User: My target is a bacterial protein region with a DNA polymerase beta domain. Where does my 66-residue minibinder sit on it?

Target: MTSADVIDAIGKRLARAAPPNSRVVLFGSHARGTADPSSDYDVLVIEPNVASPIRESVRLRDALDELDVPIDVVVIDEAKAARRGVVSGTMVEQALREGRLLAST

Starting binder: MNTEEELEDFKRMFRNRALWIKSQGFSRRRYERRVAKLAAKLMTLADNEEQAEQLERAIREIVKEV

Predicted complex (target, then binder):
Amino acid sequence: MTSADVIDAIGKRLARAAPPNSRVVLFGSHARGTADPSSDYDVLVIEPNVASPIRESVRLRDALDELDVPIDVVVIDEAKAARRGVVSGTMVEQALREGRLLAST
Amino acid sequence: MNTEEELEDFKRMFRNRALWIKSQGFSRRRYERRVAKLAAKLMTLADNEEQAEQLERAIREIVKEV
């Protein structure tokens, strides 16, 4: 699979698995266009409410198992996205500034 | 509410990713950098100081194990 094929599949699979009113954001080297063959796909998923960010991240990562590429999924809720998204230097701020929106549910 | 179940899920996820990185045959320096970057990204999942301490301990334990 090409990088473009992987990115498309990530967006489609996570759009199916995430609850309504979620955003799926690709960030990191693949979003910047600086990835090499060993680079991870970094994905931030923002959901309206999240009871357990850890368990939800695991659930969404499992939905990507068939892709057989290195993908890291981090889930946060909208409140945390608003708080962290304005703090320079955080992963969330970088993802929201430089990231590519893959899906919006 | 059961943070023990959350912590075990986190450990499984992190361990599987660390083992995958190790299997790639990177130099020691590159392996350490990749695992540190993974750990830093996953620390975003912590919602408070107590959980952050729990995740940090779990990361250190797994890094020693792997």

Expert: The site combines hydrophobic target residues, including I54, V58, V74 and M91, with an acidic cluster of D40, D42 and D72 and the basic R55 and K80. The binder meets it mainly with its first two helices. All structures and outcomes here are computed, not measured.

User: Do M to L at position 13 and L to V at position 38 make it a weaker binder?

Expert: No, a stronger one by prediction, and this mutant becomes the running best. On helix 1, L13 keeps methionine's contact with target V58 and adds R61. On helix 2, V38 rests against target D72, which leucine only grazes. Binder F10 gains target I54, while binder F26 leaves target S38. The shorter side chains may fit more snugly, but neither edit can be credited alone.

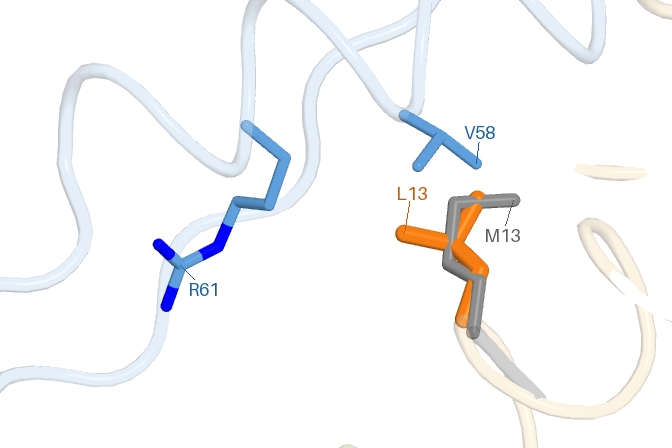
M to L at binder position 13 with target V58 and R61, the old side chain gray, the new one orange and target residues blue. Here and below, any dashes link polar atoms that lie close in one sampled model; the discussion ignores those that don't recur across predictions.

User: I'm deciding whether to order D to Q at position 9, L to W at position 13 and T to V at position 44. Is that mutant better or worse than the running best?

Expert: Far worse in predicted binding, so it is dropped. Q9 loses the salt bridge to target R55. W13 trades target R61 for S57 and V73, and V44 on helix 2 adds target I76. Tryptophan's bulk or the nearly disengaged position 9 could be responsible.

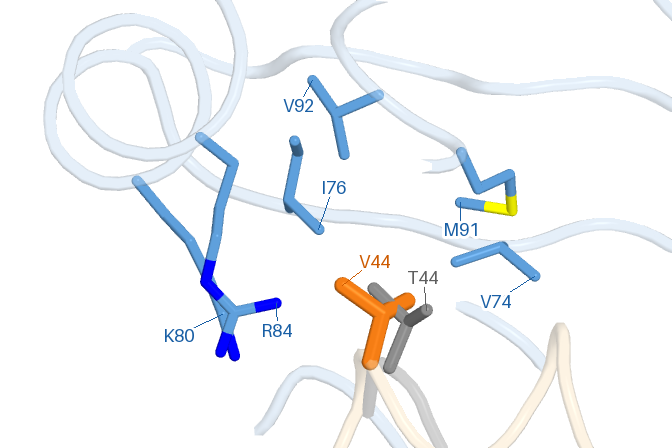
T to V at binder position 44, with target V74, I76, K80 and M91.

User: How do E to W at position 6, K to Y at position 41 and D to V at position 47 affect recognition?

Expert: Predicted recognition suffers badly, and the running best stands. The binder loses E6's hydrogen bond to target S52, K41's salt bridges to the acidic cluster, and loop residue D47's bridge to target K80. The replacements find hydrophobic contacts and binder K37 pairs with target D40 and D42, but these apparently cannot replace the original polar network.

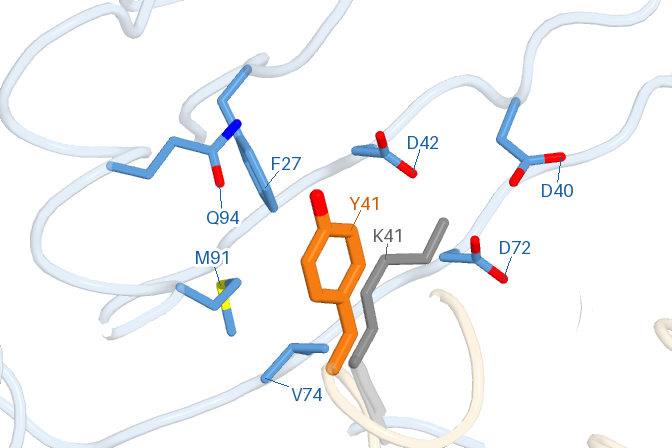
K to Y at binder position 41, with target F27, D40, D42, D72 and M91.

User: Does N to R at position 16 make the binder stick better?

Expert: No, modelled binding stays roughly where it is, and N16 remains. This helix 1 asparagine has no steady partner, whereas arginine forms salt bridges with target D62 and D65. It also approaches the positive target R61, so repulsion may cancel the benefit.

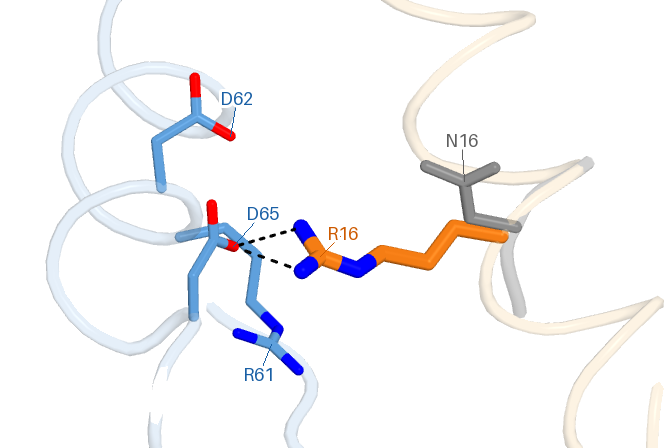
N to R at binder position 16, with target R61, D62 and D65.

User: Suppose I introduce R to K at position 17, L to Y at position 42 and A to Y at position 46. What happens?

Expert: Binding is expected to weaken sharply, so none is kept. K17 on helix 1 still pairs with target D40 and D72 but loses P70. Y42 leans on target V74, while Y46 meets target P53 and I54 and gives up a backbone hydrogen bond to K80. Binder K41 and T44 also lose packing, suggesting that the rings disturb how helix 2 sits.

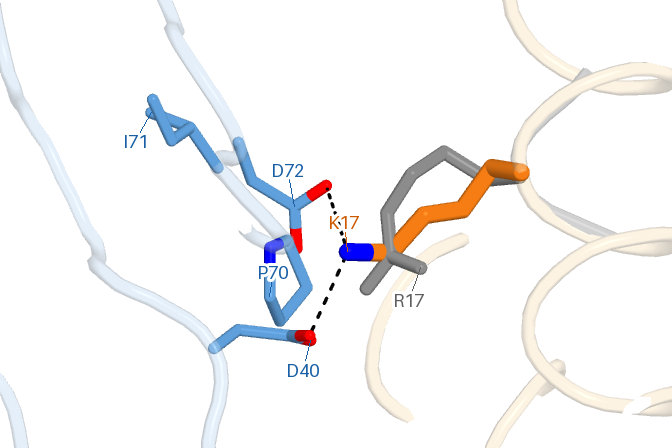
R to K at binder position 17, with target D40, P70, I71 and D72.

User: Is M to R at position 1, with L to F at position 13 and R to K at position 34, a gain-of-binding mutant?

Expert: No, it loses a great deal of predicted binding and is set aside. R1 gives up methionine's contact with target I54, which binder F10 also leaves. K34 on helix 2 loses the hydrogen bond to target S38 and the salt bridge to D40. F13 keeps leucine's partners, though its ring may shift helix 1.

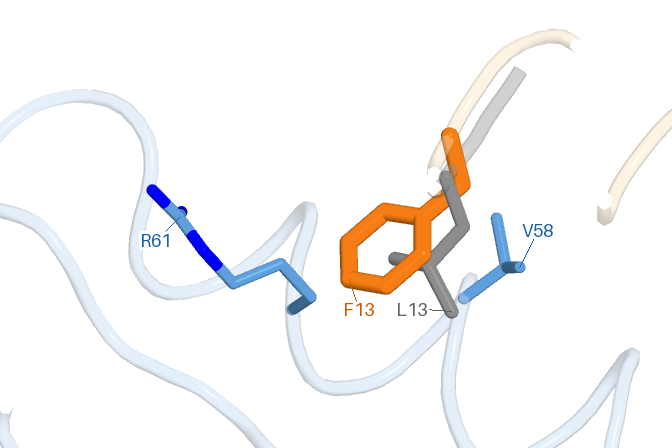
L to F at binder position 13, with target V58 and R61.

User: Do M to V at position 1, D to L at position 9 and W to Y at position 20 weaken the binder?

Expert: No, computed binding is stronger, making this the running best. L9 gives up the salt bridge to target R55 but lies against both R55 and V58, plausibly suiting the hydrocarbon part of that arginine. Y20 stays on target P70. The gain comes despite V1 leaving target I54 and binder R34 losing its bridge to target D40.

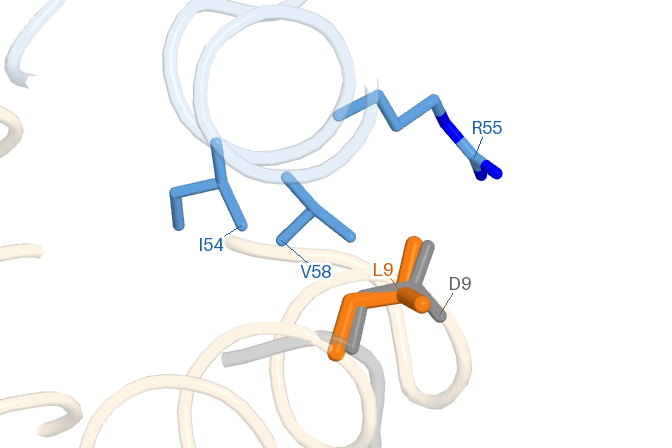
D to L at binder position 9, with target I54, R55 and V58.

User: If I order L to K at position 9 with R to H at position 17, should I expect better or worse binding?

Expert: Expect much worse; the running best is unchanged. K9 keeps target V58 but leaves R55, perhaps repelled by its charge. H17 makes hydrogen bonds to target D40 and D72 where arginine makes salt bridges, and binder K41 loses its bridge to D40. A mostly neutral histidine probably serves this acidic patch poorly.

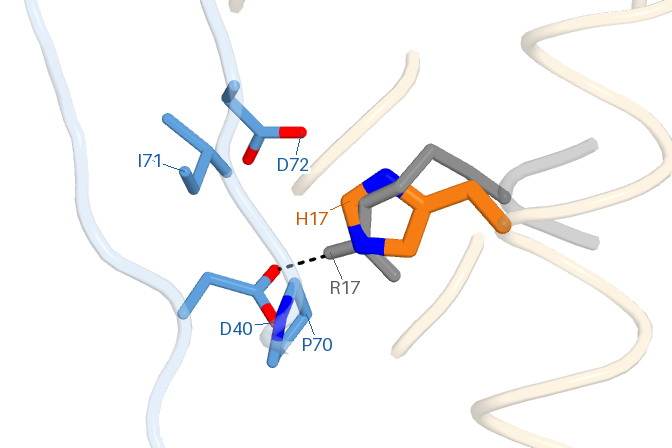
R to H at binder position 17, with target D40, P70, I71 and D72.

User: What does L to D at position 9 alone do to recognition?

Expert: Recognition suffers in the prediction, so L9 stays. Aspartate restores the salt bridge to target R55 but loses V58, and binder R12 loses its bridge to target D62. This isolates position 9, where hydrophobic coverage appears to be worth more than the charge pair.

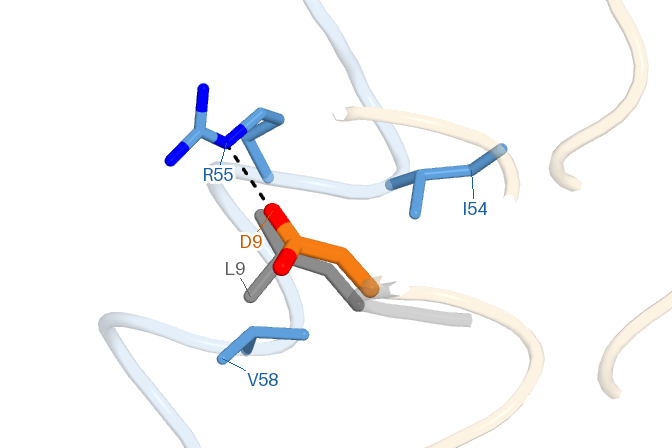
L to D at binder position 9, with target I54, R55 and V58.

User: Does the binder stick better with L to I at position 9, V to F at position 38 and T to M at position 44?

Expert: No, predicted binding is far worse, and the mutant is discarded. In the running best, L9 meets target R55 and V58, V38 meets target D72, and T44 meets target V74 and M91. The mutant cannot be placed reliably, so crowding by the larger F38 and M44 is only a guess.

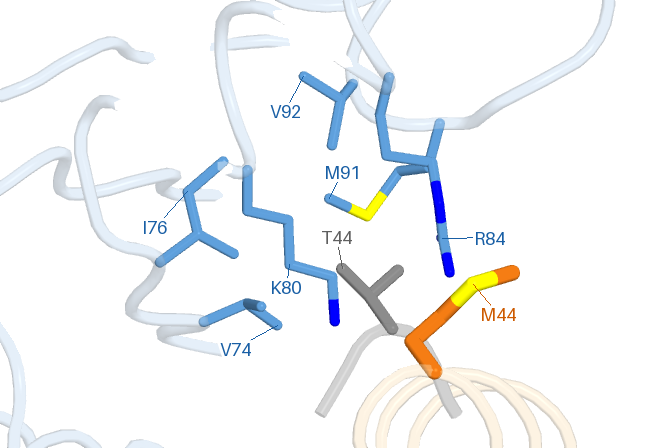
T to M at binder position 44, overlaid on the earlier design's pose, with target V74, I76, K80 and M91.

User: Suppose the edit is L to F at position 42. What happens to binding?

Expert: Little change is predicted, and L42 is retained. Leucine only brushes target V73 and V74, while phenylalanine settles against D72 and V74, and binder E6 gains target I54. The contacts don't explain why this extra packing brings no benefit.

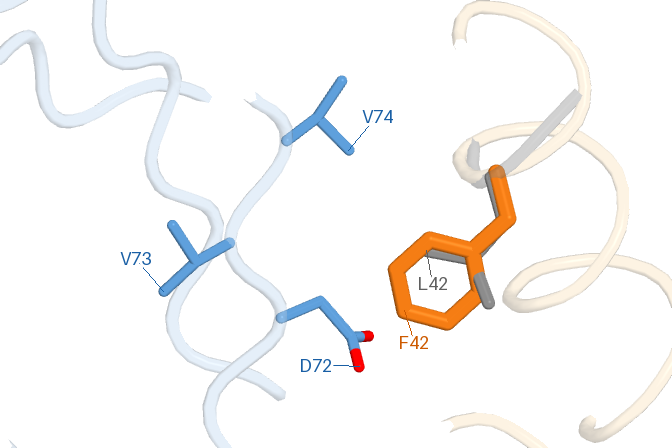
L to F at binder position 42, with target D72, V73 and V74.

User: Should D to R at position 47 count as a gain of binding?

Expert: No, it is computed to be neutral, so D47 stays. Arginine loses the salt bridge to target K80 and merely skims A51 and S52. Binder L45 gains target V75, while binder E5 and E6 lose packing against target R55. The loop's salt bridge seems dispensable.

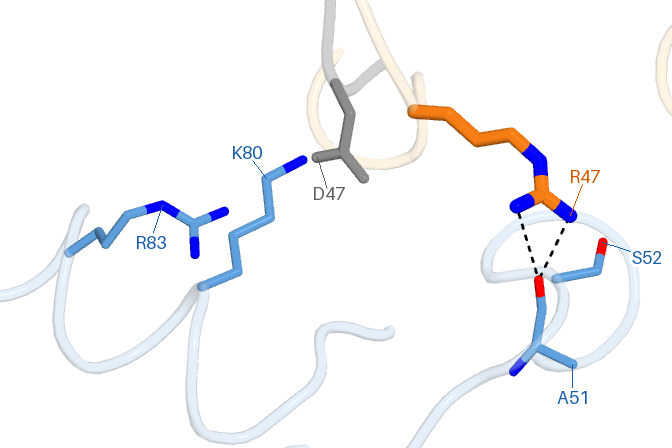
D to R at binder position 47, with target A51, S52, K80 and R83.

User: Do R to E at position 34 and L to M at position 42 make a weaker binder?

Expert: Yes, weaker as modelled, and neither is carried forward. Position 34 loses its light touch on target S38, and position 42 its touch on target V73 and V74. Farther away, binder L9 leaves target V58 and binder R12 leaves target D62. A glutamate near the acidic cluster might push the binder out of position.

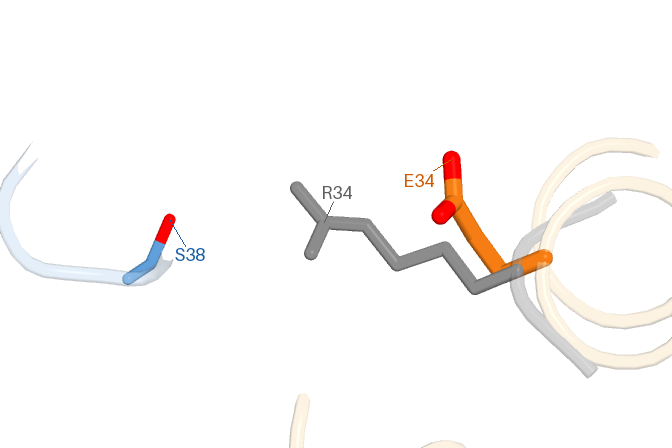
R to E at binder position 34, with target S38.

User: I'm considering E to Y at position 6 with F to V at position 10. Better or worse than the running best?

Expert: Far worse by prediction, so both are dropped. In the running best, E6 hydrogen-bonds to target S52 and lies against R55, while F10 covers target I54. Those contacts may anchor helix 1, but the mutant has no trustworthy bound arrangement to compare.

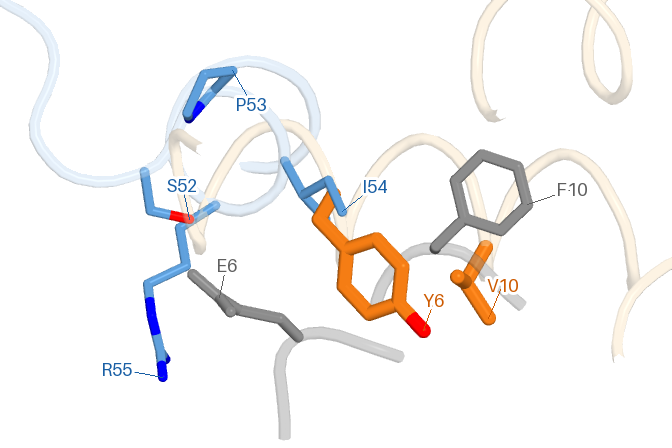
E to Y at binder position 6 and F to V at position 10, overlaid on the earlier design's pose, with target S52, P53, I54 and R55.

User: How does recognition respond to V to Y at position 38 and T to I at position 44?

Expert: Predicted recognition falls steeply, and the running best holds. The edits replace V38, beside target D72, and T44, beside target V74 and M91. The mutant's placement is too uncertain to read new contacts. Both mutants that enlarge this pair fare badly, hinting at limited room under helix 2.

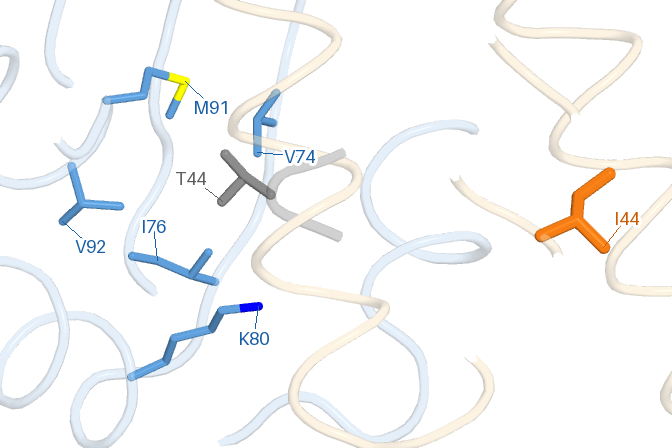
T to I at binder position 44, overlaid on the earlier design's pose, with target V74, I76, K80 and M91.

User: Do L to D at position 9 and L to M at position 13 help the binder stick?

Expert: No, computed binding is worse, so both leucines stay. D9 pairs with target R55 and here also touches V58, while M13 keeps target V58 but loses R61. Aspartate alone is already unfavorable, so methionine's share is unclear.

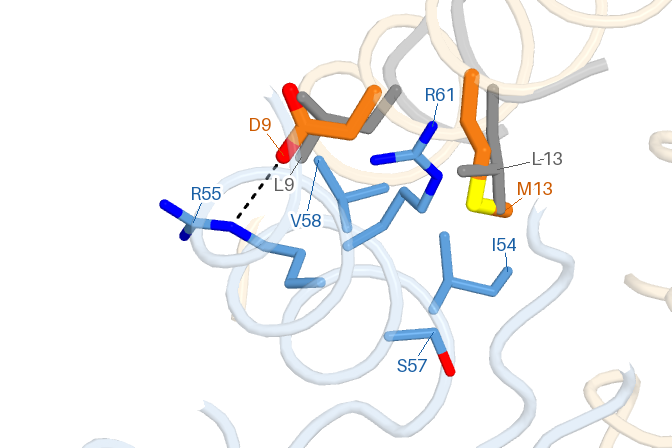
L to D at binder position 9 and L to M at position 13, with target R55, V58 and R61.

User: Suppose I introduce N to F at position 2. What follows?

Expert: Binding is predicted to improve, and this mutant becomes the running best. Asparagine, in the loop before helix 1, has no lasting target contact, whereas phenylalanine rests on target I54. Binder D47 also gains a salt bridge to target R83. The edit stands alone, and probably helps by burying more of the hydrophobic I54.

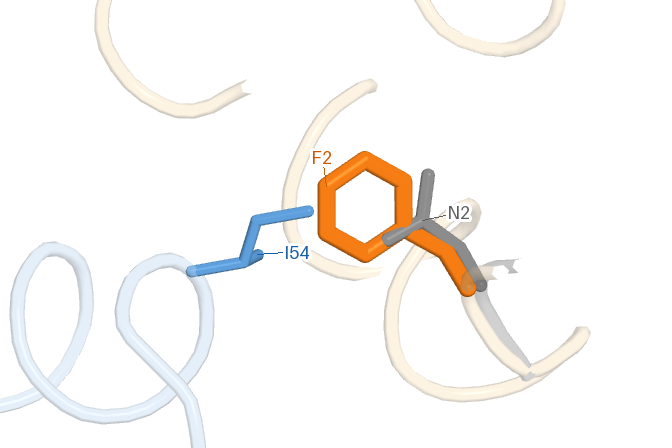
N to F at binder position 2, with target I54.

User: Is there a gain of binding from F to R at position 2, Y to L at position 20 and D to L at position 47?

Expert: No, a large loss is predicted, and none is adopted. R2 abandons target I54, L20 stays on target P70, and L47 exchanges salt bridges to target K80 and R83 for contact with P53. Binder R17 and V38 also lose packing against target D72. Removing F2 likely contributes, though the other edits may too.

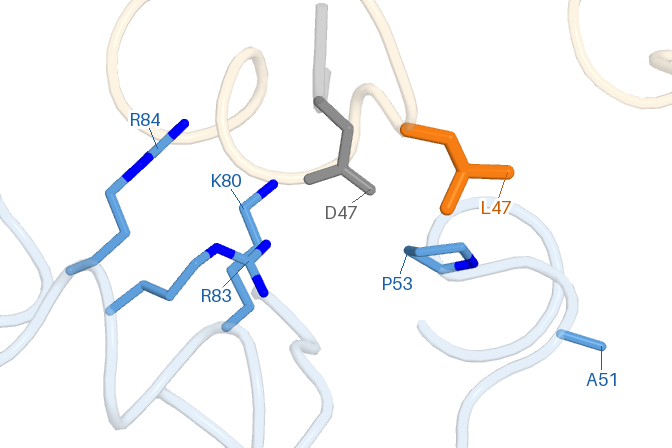
D to L at binder position 47, with target P53, K80 and R83.

User: Which design is best overall?

Expert: The one carrying V1, F2, L9, L13, Y20 and V38. Its predicted binding is far better than the starting binder's, and its interface is modelled with confidence.

Final binder: VFTEEELELFKRLFRNRALYIKSQGFSRRRYERRVAKVAAKLMTLADNEEQAEQLERAIREIVKEV

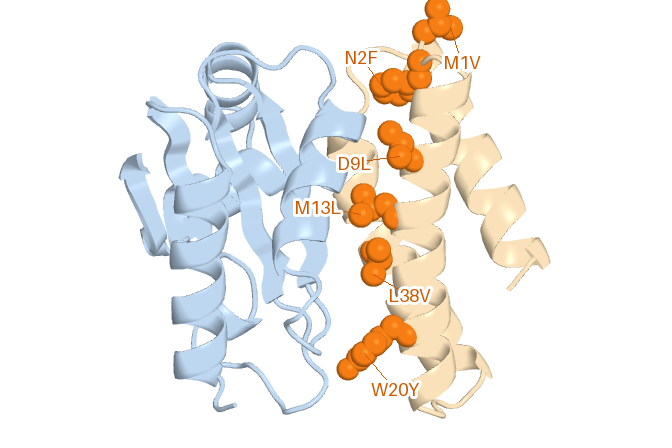
The whole final complex, target pale blue and binder pale orange, with side chains that differ from the start as orange spheres.

User: What does this target want from a binder?

Expert: The predictions favor hydrophobic cover for the target helix bearing I54 and V58. Binder F2, F10 and L45 gather around I54, and binder L9 and L13 lie over V58. Phenylalanine at position 2 and leucine at position 9 have the clearest support, each from a single edit.

They also favor long, positive side chains, binder R17 and K41, facing the acidic cluster, along with E6 to hydrogen-bond target S52, an aromatic at position 20 against target P70, and compact residues at binder positions 38 and 44. These preferences are less certain because they come from combined edits.

The predictions argue against removing those positive charges, enlarging positions 38 and 44 together, or putting a charge at position 9. Extra salt bridges from position 16 and a phenylalanine at position 42 bring no computed gain, so an added contact is not enough reason to keep an edit.